# Mutating a minibinder against a YokE-like PH domain

The target is a YokE-like PH domain-containing protein from Alkalicoccobacillus, and the sequence used may be one domain of it.

Target sequence: MNTFKEQVAPLGKTYLLVYSKHLETLQSLLDSDENILTIGAQSIKRNRIFAITESRLIIVTFDGKGKEHQIFEQDKIQNIRVKPKMLYYDVSFNYNEEKYNYFPEEGIKLFSPITGSEVHN

Starting minibinder, 93 residues: SIKKLLKALRKALRKKFKKAKKKNPISIAKIVNKAVLLVLKGASDEKFMYDVADYTAQRLYEKLKKDPKLKDIDKIIDAAVKFAEEAIKKYAN

Here is the predicted structure of the unmutated complex.
Amino acid sequence: MNTFKEQVAPLGKTYLLVYSKHLETLQSLLDSDENILTIGAQSIKRNRIFAITESRLIIVTFDGKGKEHQIFEQDKIQNIRVKPKMLYYDVSFNYNEEKYNYFPEEGIKLFSPITGSEVHN
Amino acid sequence: SIKKLLKALRKALRKKFKKAKKKNPISIAKIVNKAVLLVLKGASDEKFMYDVADYTAQRLYEKLKKDPKLKDIDKIIDAAVKFAEEAIKKYAN
Repeated sequence: MNTFKEQVAPLGKTYLLVYSKHLETLQSLLDSDENILTIGAQSIKRNRIFAITESRLIIVTFDGKGKEHQIFEQDKIQNIRVKPKMLYYDVSFNYNEEKYNYFPEEGIKLFSPITGSEVHN
Repeated sequence: SIKKLLKALRKALRKKFKKAKKKNPISIAKIVNKAVLLVLKGASDEKFMYDVADYTAQRLYEKLKKDPKLKDIDKIIDAAVKFAEEAIKKYAN
């Protein structure tokens, strides 16, 4: 099994440093045998880390004004859309009849565990 | 106010274009997209911020592709500011 450090390594060295507090929180939110399949970041406006595990989407926001996290069970995420934009991705979905919208820097690979998109854009 | 935001955008774009190495249409549009995001960083509505930036950059990109003679930086900035104003009006509720 890959360690937490290995699982978050795809963020790269700069982001590992910049988002170290987010990652500490993320690590604390994982169940003991839960593994991160993909990881991503959003950097403008709200600094967020996105982790997709075998069963959940975990979003950690920490930007000097406060710390918060959101946890979504993957099988309850509905109508997910991942739209490429010029500098980021526009990602939206419904969860418990509420609409959520996020703007990660990369969204296709990040959300592939939920979308199943290995060939499309 | 909208006027203050548009003034800030114009100032930010002059600064960024002064330092820009590449000035082809996609590079210019990306600079504009980022500048709009940074100017609107204080806005409370995150989606509004991203929608305004995307609209502005896309409209400018399309204009630059259709008018290859448009290379005057001041005229490009004027167009970007105009498109940002349009975007703000379009996405404000």

The site on the target combines strand residues Gln42, Arg48, Asp90 and Asn101 with loop residues Ile44 to Arg46, Lys85 to Tyr88, and Phe103. The binder faces it with helix 2, helix 3 and the loop between them.

Binding was never measured: every structure and outcome here is a computed prediction. Each trial adds a mutation to the best design so far, and only improvements are carried forward.

## Trial 1: Asn33Thr

After Asn33Thr, how well does the binder bind? Probably about as well as before, so the starting design stays. Either side chain at this helix 2 position rests against the target's Leu87. Elsewhere, binder Ile26 leaves target Met86 and binder Lys47 leaves target Phe103, while binder Asp51 moves away from the like-charged target Asp90. These shifts may cancel.

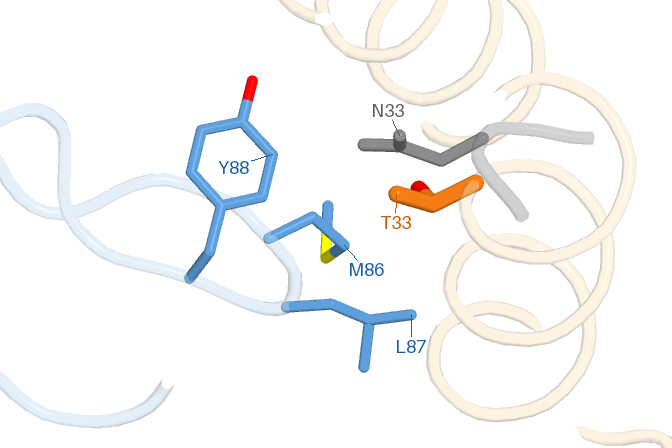
Asn33Thr near target Met86, Leu87 and Tyr88, with the old side chain gray, the new one orange and target residues blue. Throughout, dashed lines are the polar contacts of just the one model drawn; the discussion ignores those that don't recur across predictions.

## Trial 2: Lys47Tyr

Should Lys47Tyr be prioritized when choosing binders to make? No, predicted binding falls sharply. From helix 3, the lysine forms a salt bridge with the target's Asp90, hydrogen-bonds to Asn101 and lies against Phe103. With tyrosine, no reliable binding arrangement emerges. A neutral ring cannot pair with Asp90 as a positive charge does, which may explain the loss.

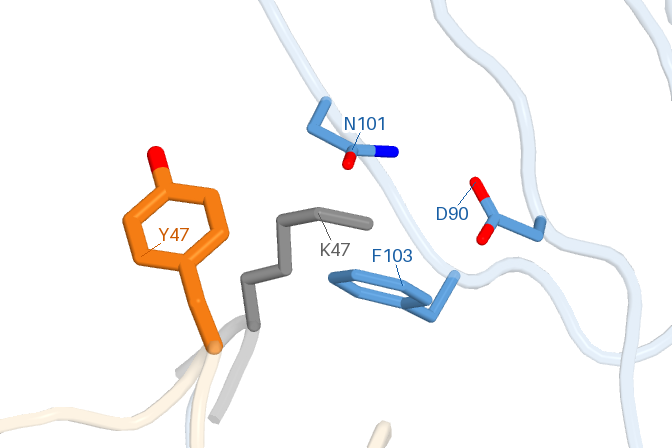
Lys47Tyr overlaid on the earlier pose, with target Asp90, Asn101 and Phe103.

## Trial 3: Asp54Lys

What happens to binding in the Asp54Lys variant? It likely drops a long way. The aspartate, on helix 3, sits against the target's Lys85 in a salt bridge. Reversing its charge presumably turns attraction into repulsion, and the binder can no longer be placed with confidence.

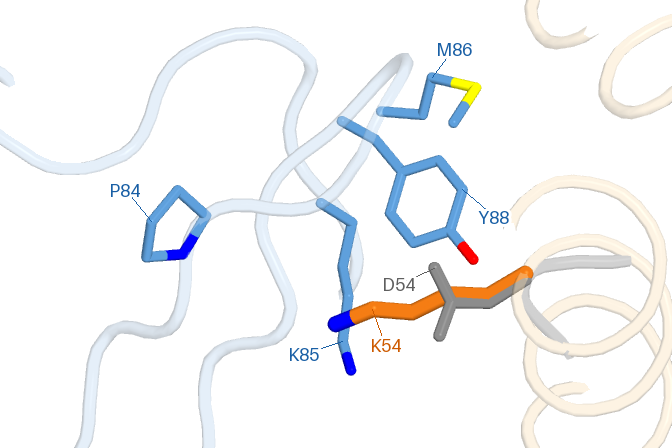
Asp54Lys overlaid on the earlier pose, with target Pro84, Lys85, Met86 and Tyr88.

## Trial 4: Lys41Val

If Lys41Val were made, would binding suffer? No, it is predicted to improve, and this becomes the best design so far. The lysine, in the binder's loop, only grazes the target's Lys45. Valine nestles against that residue and hydrogen-bonds to it through the backbone. Replacing a positive charge with a compact nonpolar group plausibly allows the closer approach. Binder Lys34 also gains contact with target Leu87, while binder Lys30 loses target Met86.

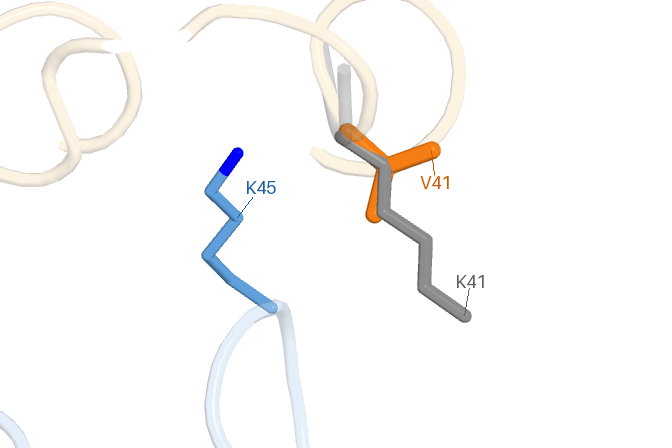
Lys41Val beside target Lys45.

## Trial 5: Val41Gly

Is Val41Gly an upgrade over the best design so far? No, it is a predicted downgrade, so valine stays. Glycine hardly reaches the target's Lys45, giving up both the packing and the backbone hydrogen bond. Binder Lys34 also leaves target Ile44 and Leu87. Since glycine is uncharged too, valine's advantage probably involves its side chain as well as any relief of repulsion.

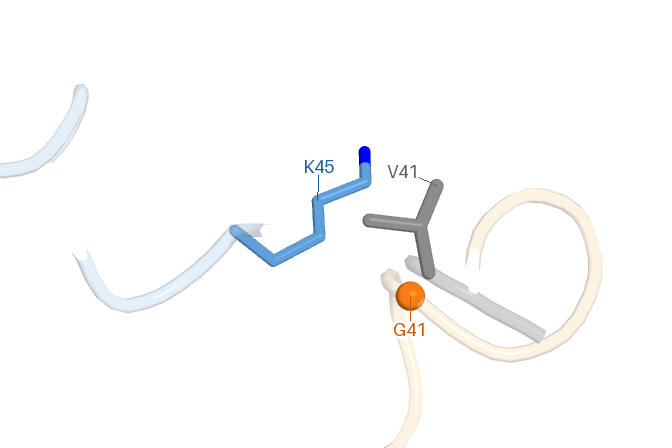
Val41Gly beside target Lys45.

## Trial 6: Tyr50Val

How does Tyr50Val alter recognition of the target? Predicted recognition becomes far worse. This helix 3 tyrosine lies against the target's Tyr88 and Phe103, hydrogen-bonds to the backbone of Ile44, and bonds to Tyr88 through its own backbone. Valine gives no dependable docking, probably because it has neither the ring's reach nor its hydroxyl.

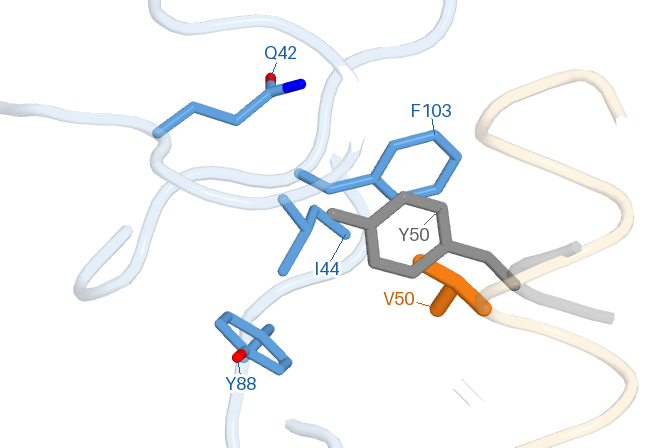
Tyr50Val with target Gln42, Ile44, Tyr88 and Phe103.

## Trial 7: Ala29Asn

How well does the binder bind after Ala29Asn? Probably far less well, and its position on the target becomes uncertain. The alanine's methyl group, on helix 2, touches the target's Met86. A larger, polar amide may fit poorly against that greasy side chain, and asparagine is also less suited to a helix.

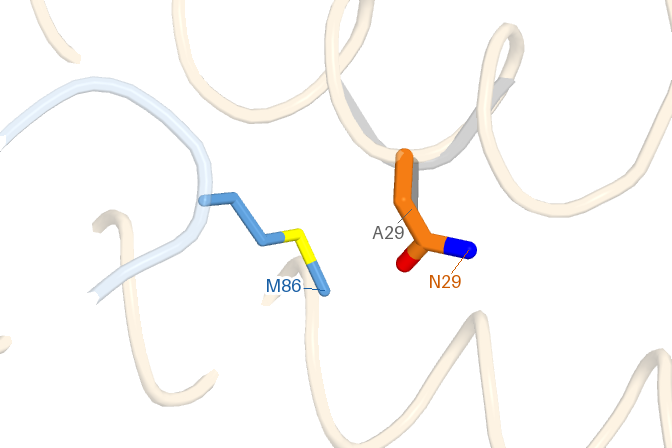
Ala29Asn overlaid on the earlier pose, with target Met86.

## Trial 8: Glu46Ala

Does Glu46Ala deserve priority? No, computed binding falls steeply. The glutamate, on helix 3, forms a salt bridge with the target's Arg48, hydrogen-bonds to Gln42, and touches Lys45 and Phe103. Alanine offers no charge or polar tip, which probably explains why no convincing complex forms.

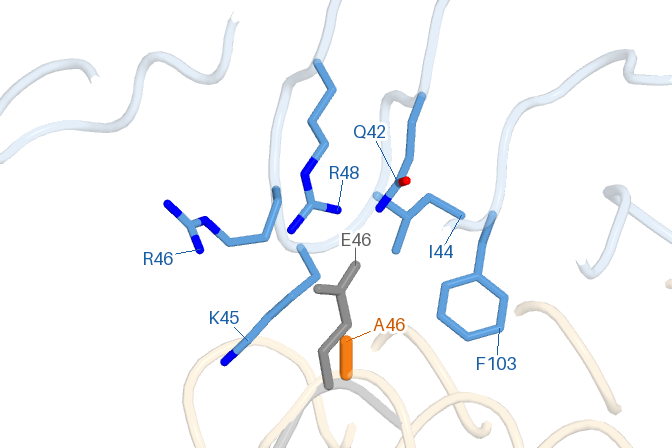
Glu46Ala overlaid on the earlier pose, with target Gln42, Lys45, Arg48 and Phe103.

## Trial 9: Glu46Arg

What happens to binding with Glu46Arg? It likely goes far down, again without a reliable placement. Arginine is long and can form hydrogen bonds, but it brings a positive charge toward the target's Lys45, Arg46 and Arg48. Repulsion may compound the loss of the salt bridge.

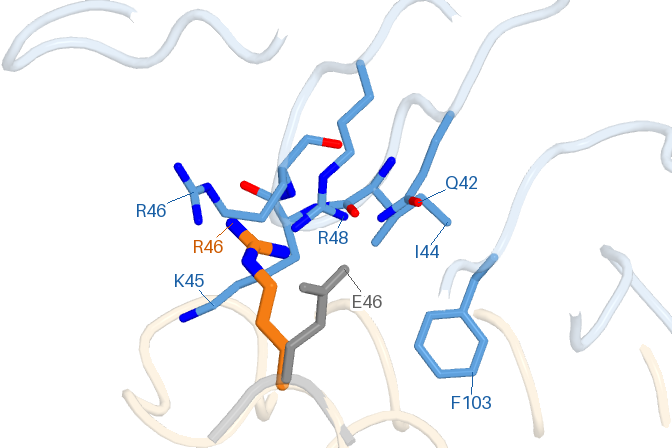
Glu46Arg overlaid on the earlier pose, with target Lys45, Arg46 and Arg48.

## Trial 10: Leu37Val

Would binding suffer under Leu37Val? Yes, severely, according to the prediction. The helix 2 leucine makes a hydrophobic contact with the target's Ile44, and the valine variant cannot be docked confidently. Valine is also nonpolar, but being shorter and branched next to the backbone, it may fall short of Ile44 or unsettle the helix.

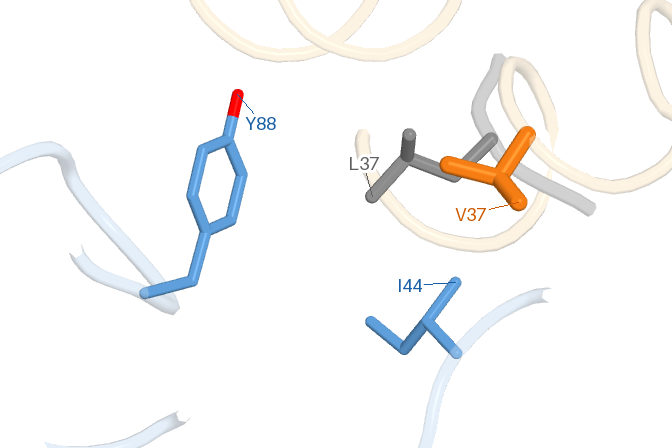
Leu37Val with target Ile44 and Tyr88.

## Trial 11: Glu46Leu

Is Glu46Leu an upgrade? No, it is a large predicted downgrade, with no trustworthy bound arrangement. Leucine could in principle cover the target's Phe103, but it cannot replace glutamate's bonds to Arg48 and Gln42. Restoring bulk seems insufficient.

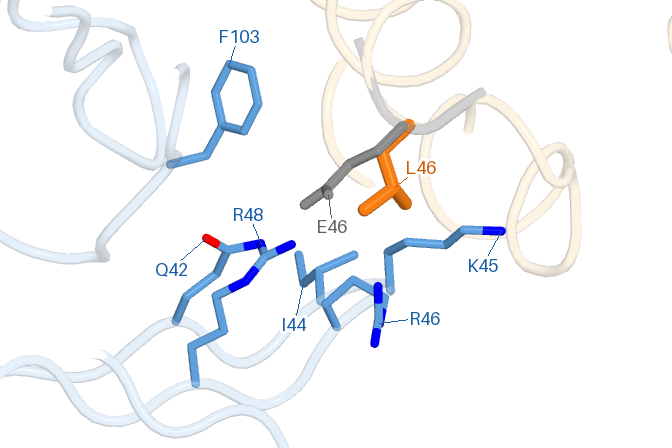
Glu46Leu overlaid on the earlier pose, with target Gln42, Arg48 and Phe103.

## Trial 12: Tyr50Gly

How does Tyr50Gly affect recognition? It worsens greatly in the prediction, leaving the docking unresolved. Glycine removes the ring that meets the target's Tyr88 and Phe103, along with the hydroxyl that reaches Ile44. Together with the valine result, this suggests that small residues cannot fill the role.

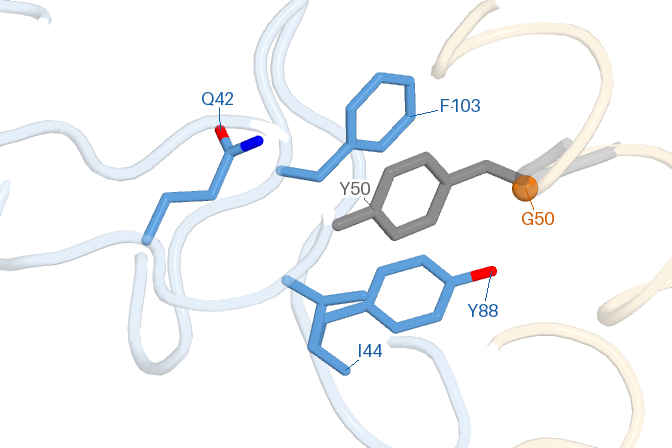
Tyr50Gly overlaid on the earlier pose, with target Ile44, Tyr88 and Phe103.

## Trial 13: Gly42Thr

After Gly42Thr, how well does the binder bind? Probably about as well as before, so glycine stays. In the binder's loop, glycine brushes the target's Lys45, whereas threonine brushes its Lys65. Binder Val41 and Ala43 lose their backbone hydrogen bonds to Lys45, and Val41 its packing. The contacts do not explain why this costs so little.

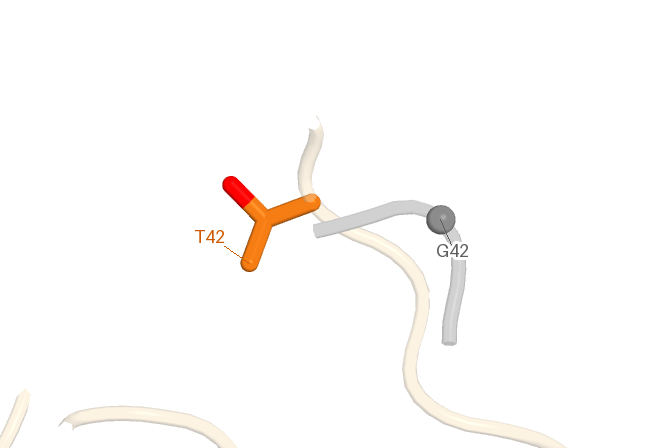
Gly42Thr with the old binder overlaid on the new pose and no target residue close enough to draw.

## Trial 14: Met49Leu

Should Met49Leu be prioritized? No, binding is expected to fall. Both side chains reach from helix 3 to the target's Lys45. Binder Lys34 loses target Leu87 and binder Lys30 regains target Met86, reversing shifts seen with Lys41Val. Flexible methionine may fit along Lys45 better than branched leucine, though the contacts do not settle this.

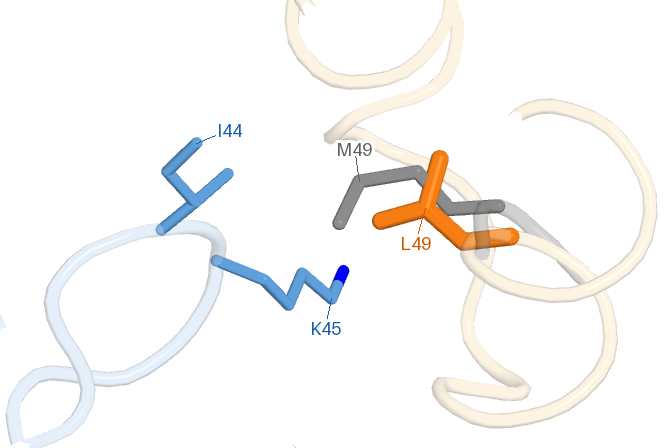
Met49Leu with target Ile44 and Lys45.

## Trial 15: Ala57Gly

What happens to binding in the Ala57Gly variant? It likely goes up, and this becomes the best design so far. Alanine on helix 3 presses against the target's Met86, which glycine scarcely touches. Binder Ile26 and Tyr61 also leave Met86, but binder Lys30 now meets it and binder Asp54 hydrogen-bonds to its backbone. Removing the methyl group may let this target loop settle more favorably.

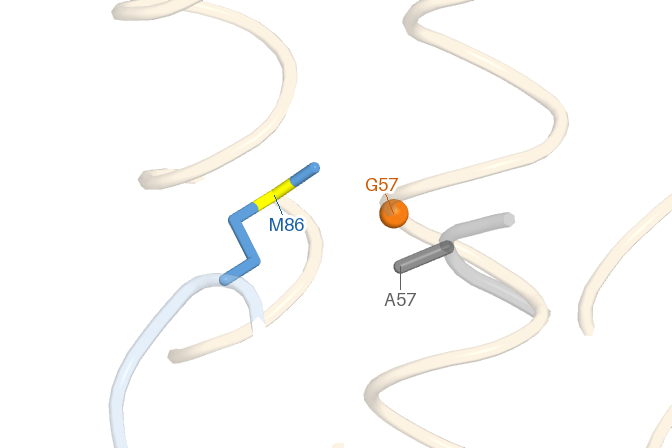
Ala57Gly beside target Met86.

## Trial 16: Glu46Met

If Glu46Met were made, would binding suffer? Yes, the predicted loss is large, and no credible complex emerges. Methionine roughly matches glutamate's length and might lie along the target's Lys45, Arg46 and Phe103. It lacks the carboxylate that engages Arg48 and Gln42, so shape alone appears inadequate.

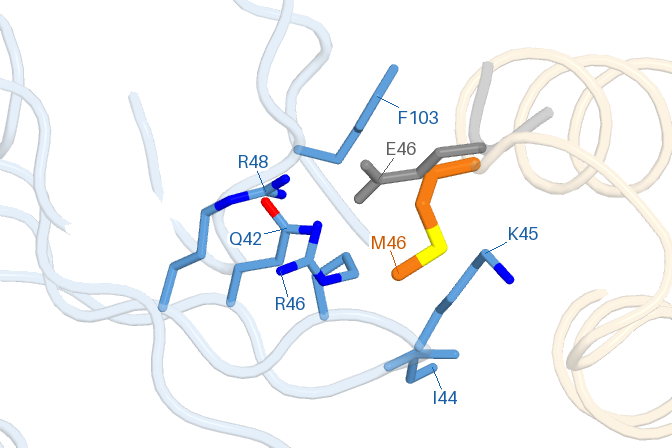
Glu46Met overlaid on the earlier pose, with target Gln42, Arg46, Arg48 and Phe103.

## Trial 17: Glu46Asn

Is Glu46Asn an upgrade over the best design so far? No, it is a steep predicted downgrade. Asparagine touches and hydrogen-bonds to the target's Lys45, but the links to Arg48, Gln42, Arg46 and Phe103 disappear. Binder Lys47 also leaves Phe103. Every replacement tried at position 46 removes the negative charge, the likeliest shared cause of the losses.

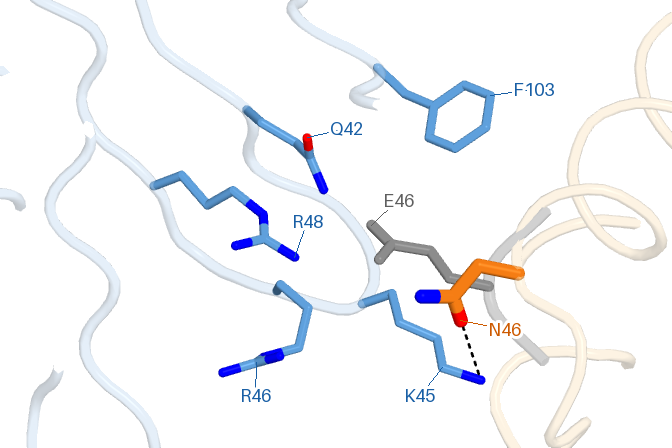
Glu46Asn with target Gln42, Lys45, Arg48 and Phe103.

## Trial 18: Asn33Thr

How does Asn33Thr alter recognition with Val41 and Gly57 in place? Predicted recognition improves, making this the best design so far. Asparagine touches only the target's Leu87, while threonine also reaches Met86, plausibly helped by its methyl group. Binder Asp54 gains contact with target Tyr88. The same mutation made little difference in trial 1, so its value appears to depend on one or both of the mutations adopted since.

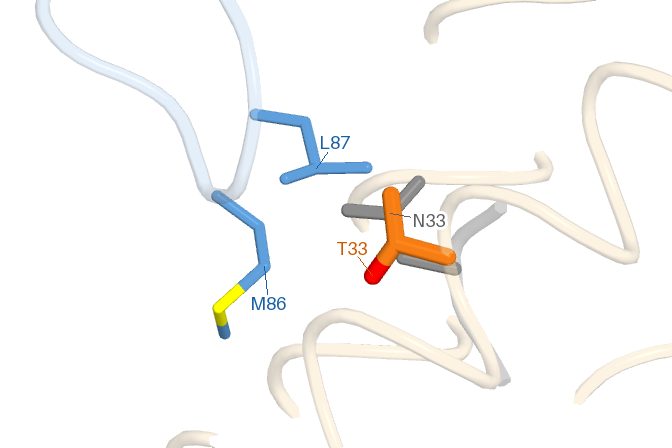
Asn33Thr with target Met86 and Leu87.

## Trial 19: Lys75Asp

How well does the binder bind after Lys75Asp? Probably about as well as before, so lysine stays. Neither residue at this helix 4 position keeps any steady contact with the target, which may be why the charge reversal is tolerated. Binder Ile26 regains target Met86 without evident benefit.

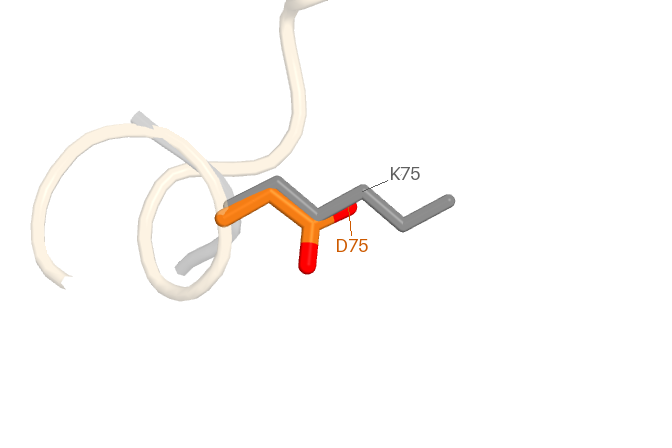
Lys75Asp, with no target residue close enough to draw.

## The final design

The best design overall is Asn33Thr+Lys41Val+Ala57Gly. It is predicted to bind far better than the start, with a confidently modelled interface.

Final sequence: SIKKLLKALRKALRKKFKKAKKKNPISIAKIVTKAVLLVLVGASDEKFMYDVADYTGQRLYEKLKKDPKLKDIDKIIDAAVKFAEEAIKKYAN

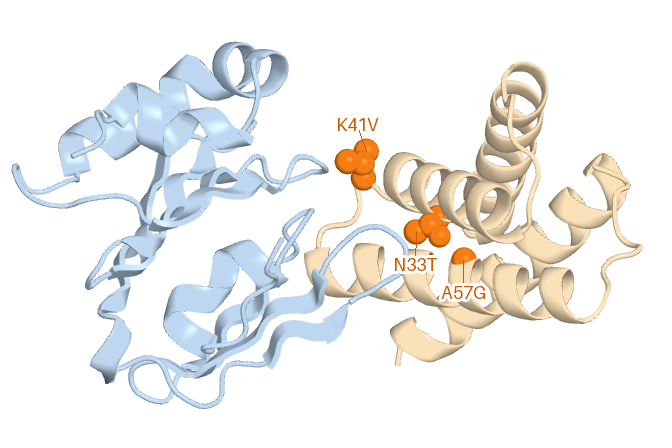
The final complex, with the target pale blue, the binder pale orange and side chains that differ from the start as orange spheres.

## What this target wants from a binder

The predictions favor complementary charges on helix 3: binder Glu46 for target Arg48, binder Lys47 for target Asp90, and binder Asp54 for target Lys85. They also favor tyrosine at binder position 50, where a ring and hydroxyl together engage the target's Tyr88, Phe103 and Ile44.

Around these, the predictions favor carefully sized packing groups. Binder Leu37 meets target Ile44, and binder Val41 and Met49 meet target Lys45. Near the target's Met86 and Leu87, small binder residues do best: Ala29, Gly57 and, with Val41 and Gly57 present, Thr33.

The predictions argue against removing or reversing the paired charges, shrinking binder Tyr50, Leu37 or Val41, and placing asparagine at position 29 or leucine at 49. They also suggest retesting a neutral mutation once the rest of the interface has changed.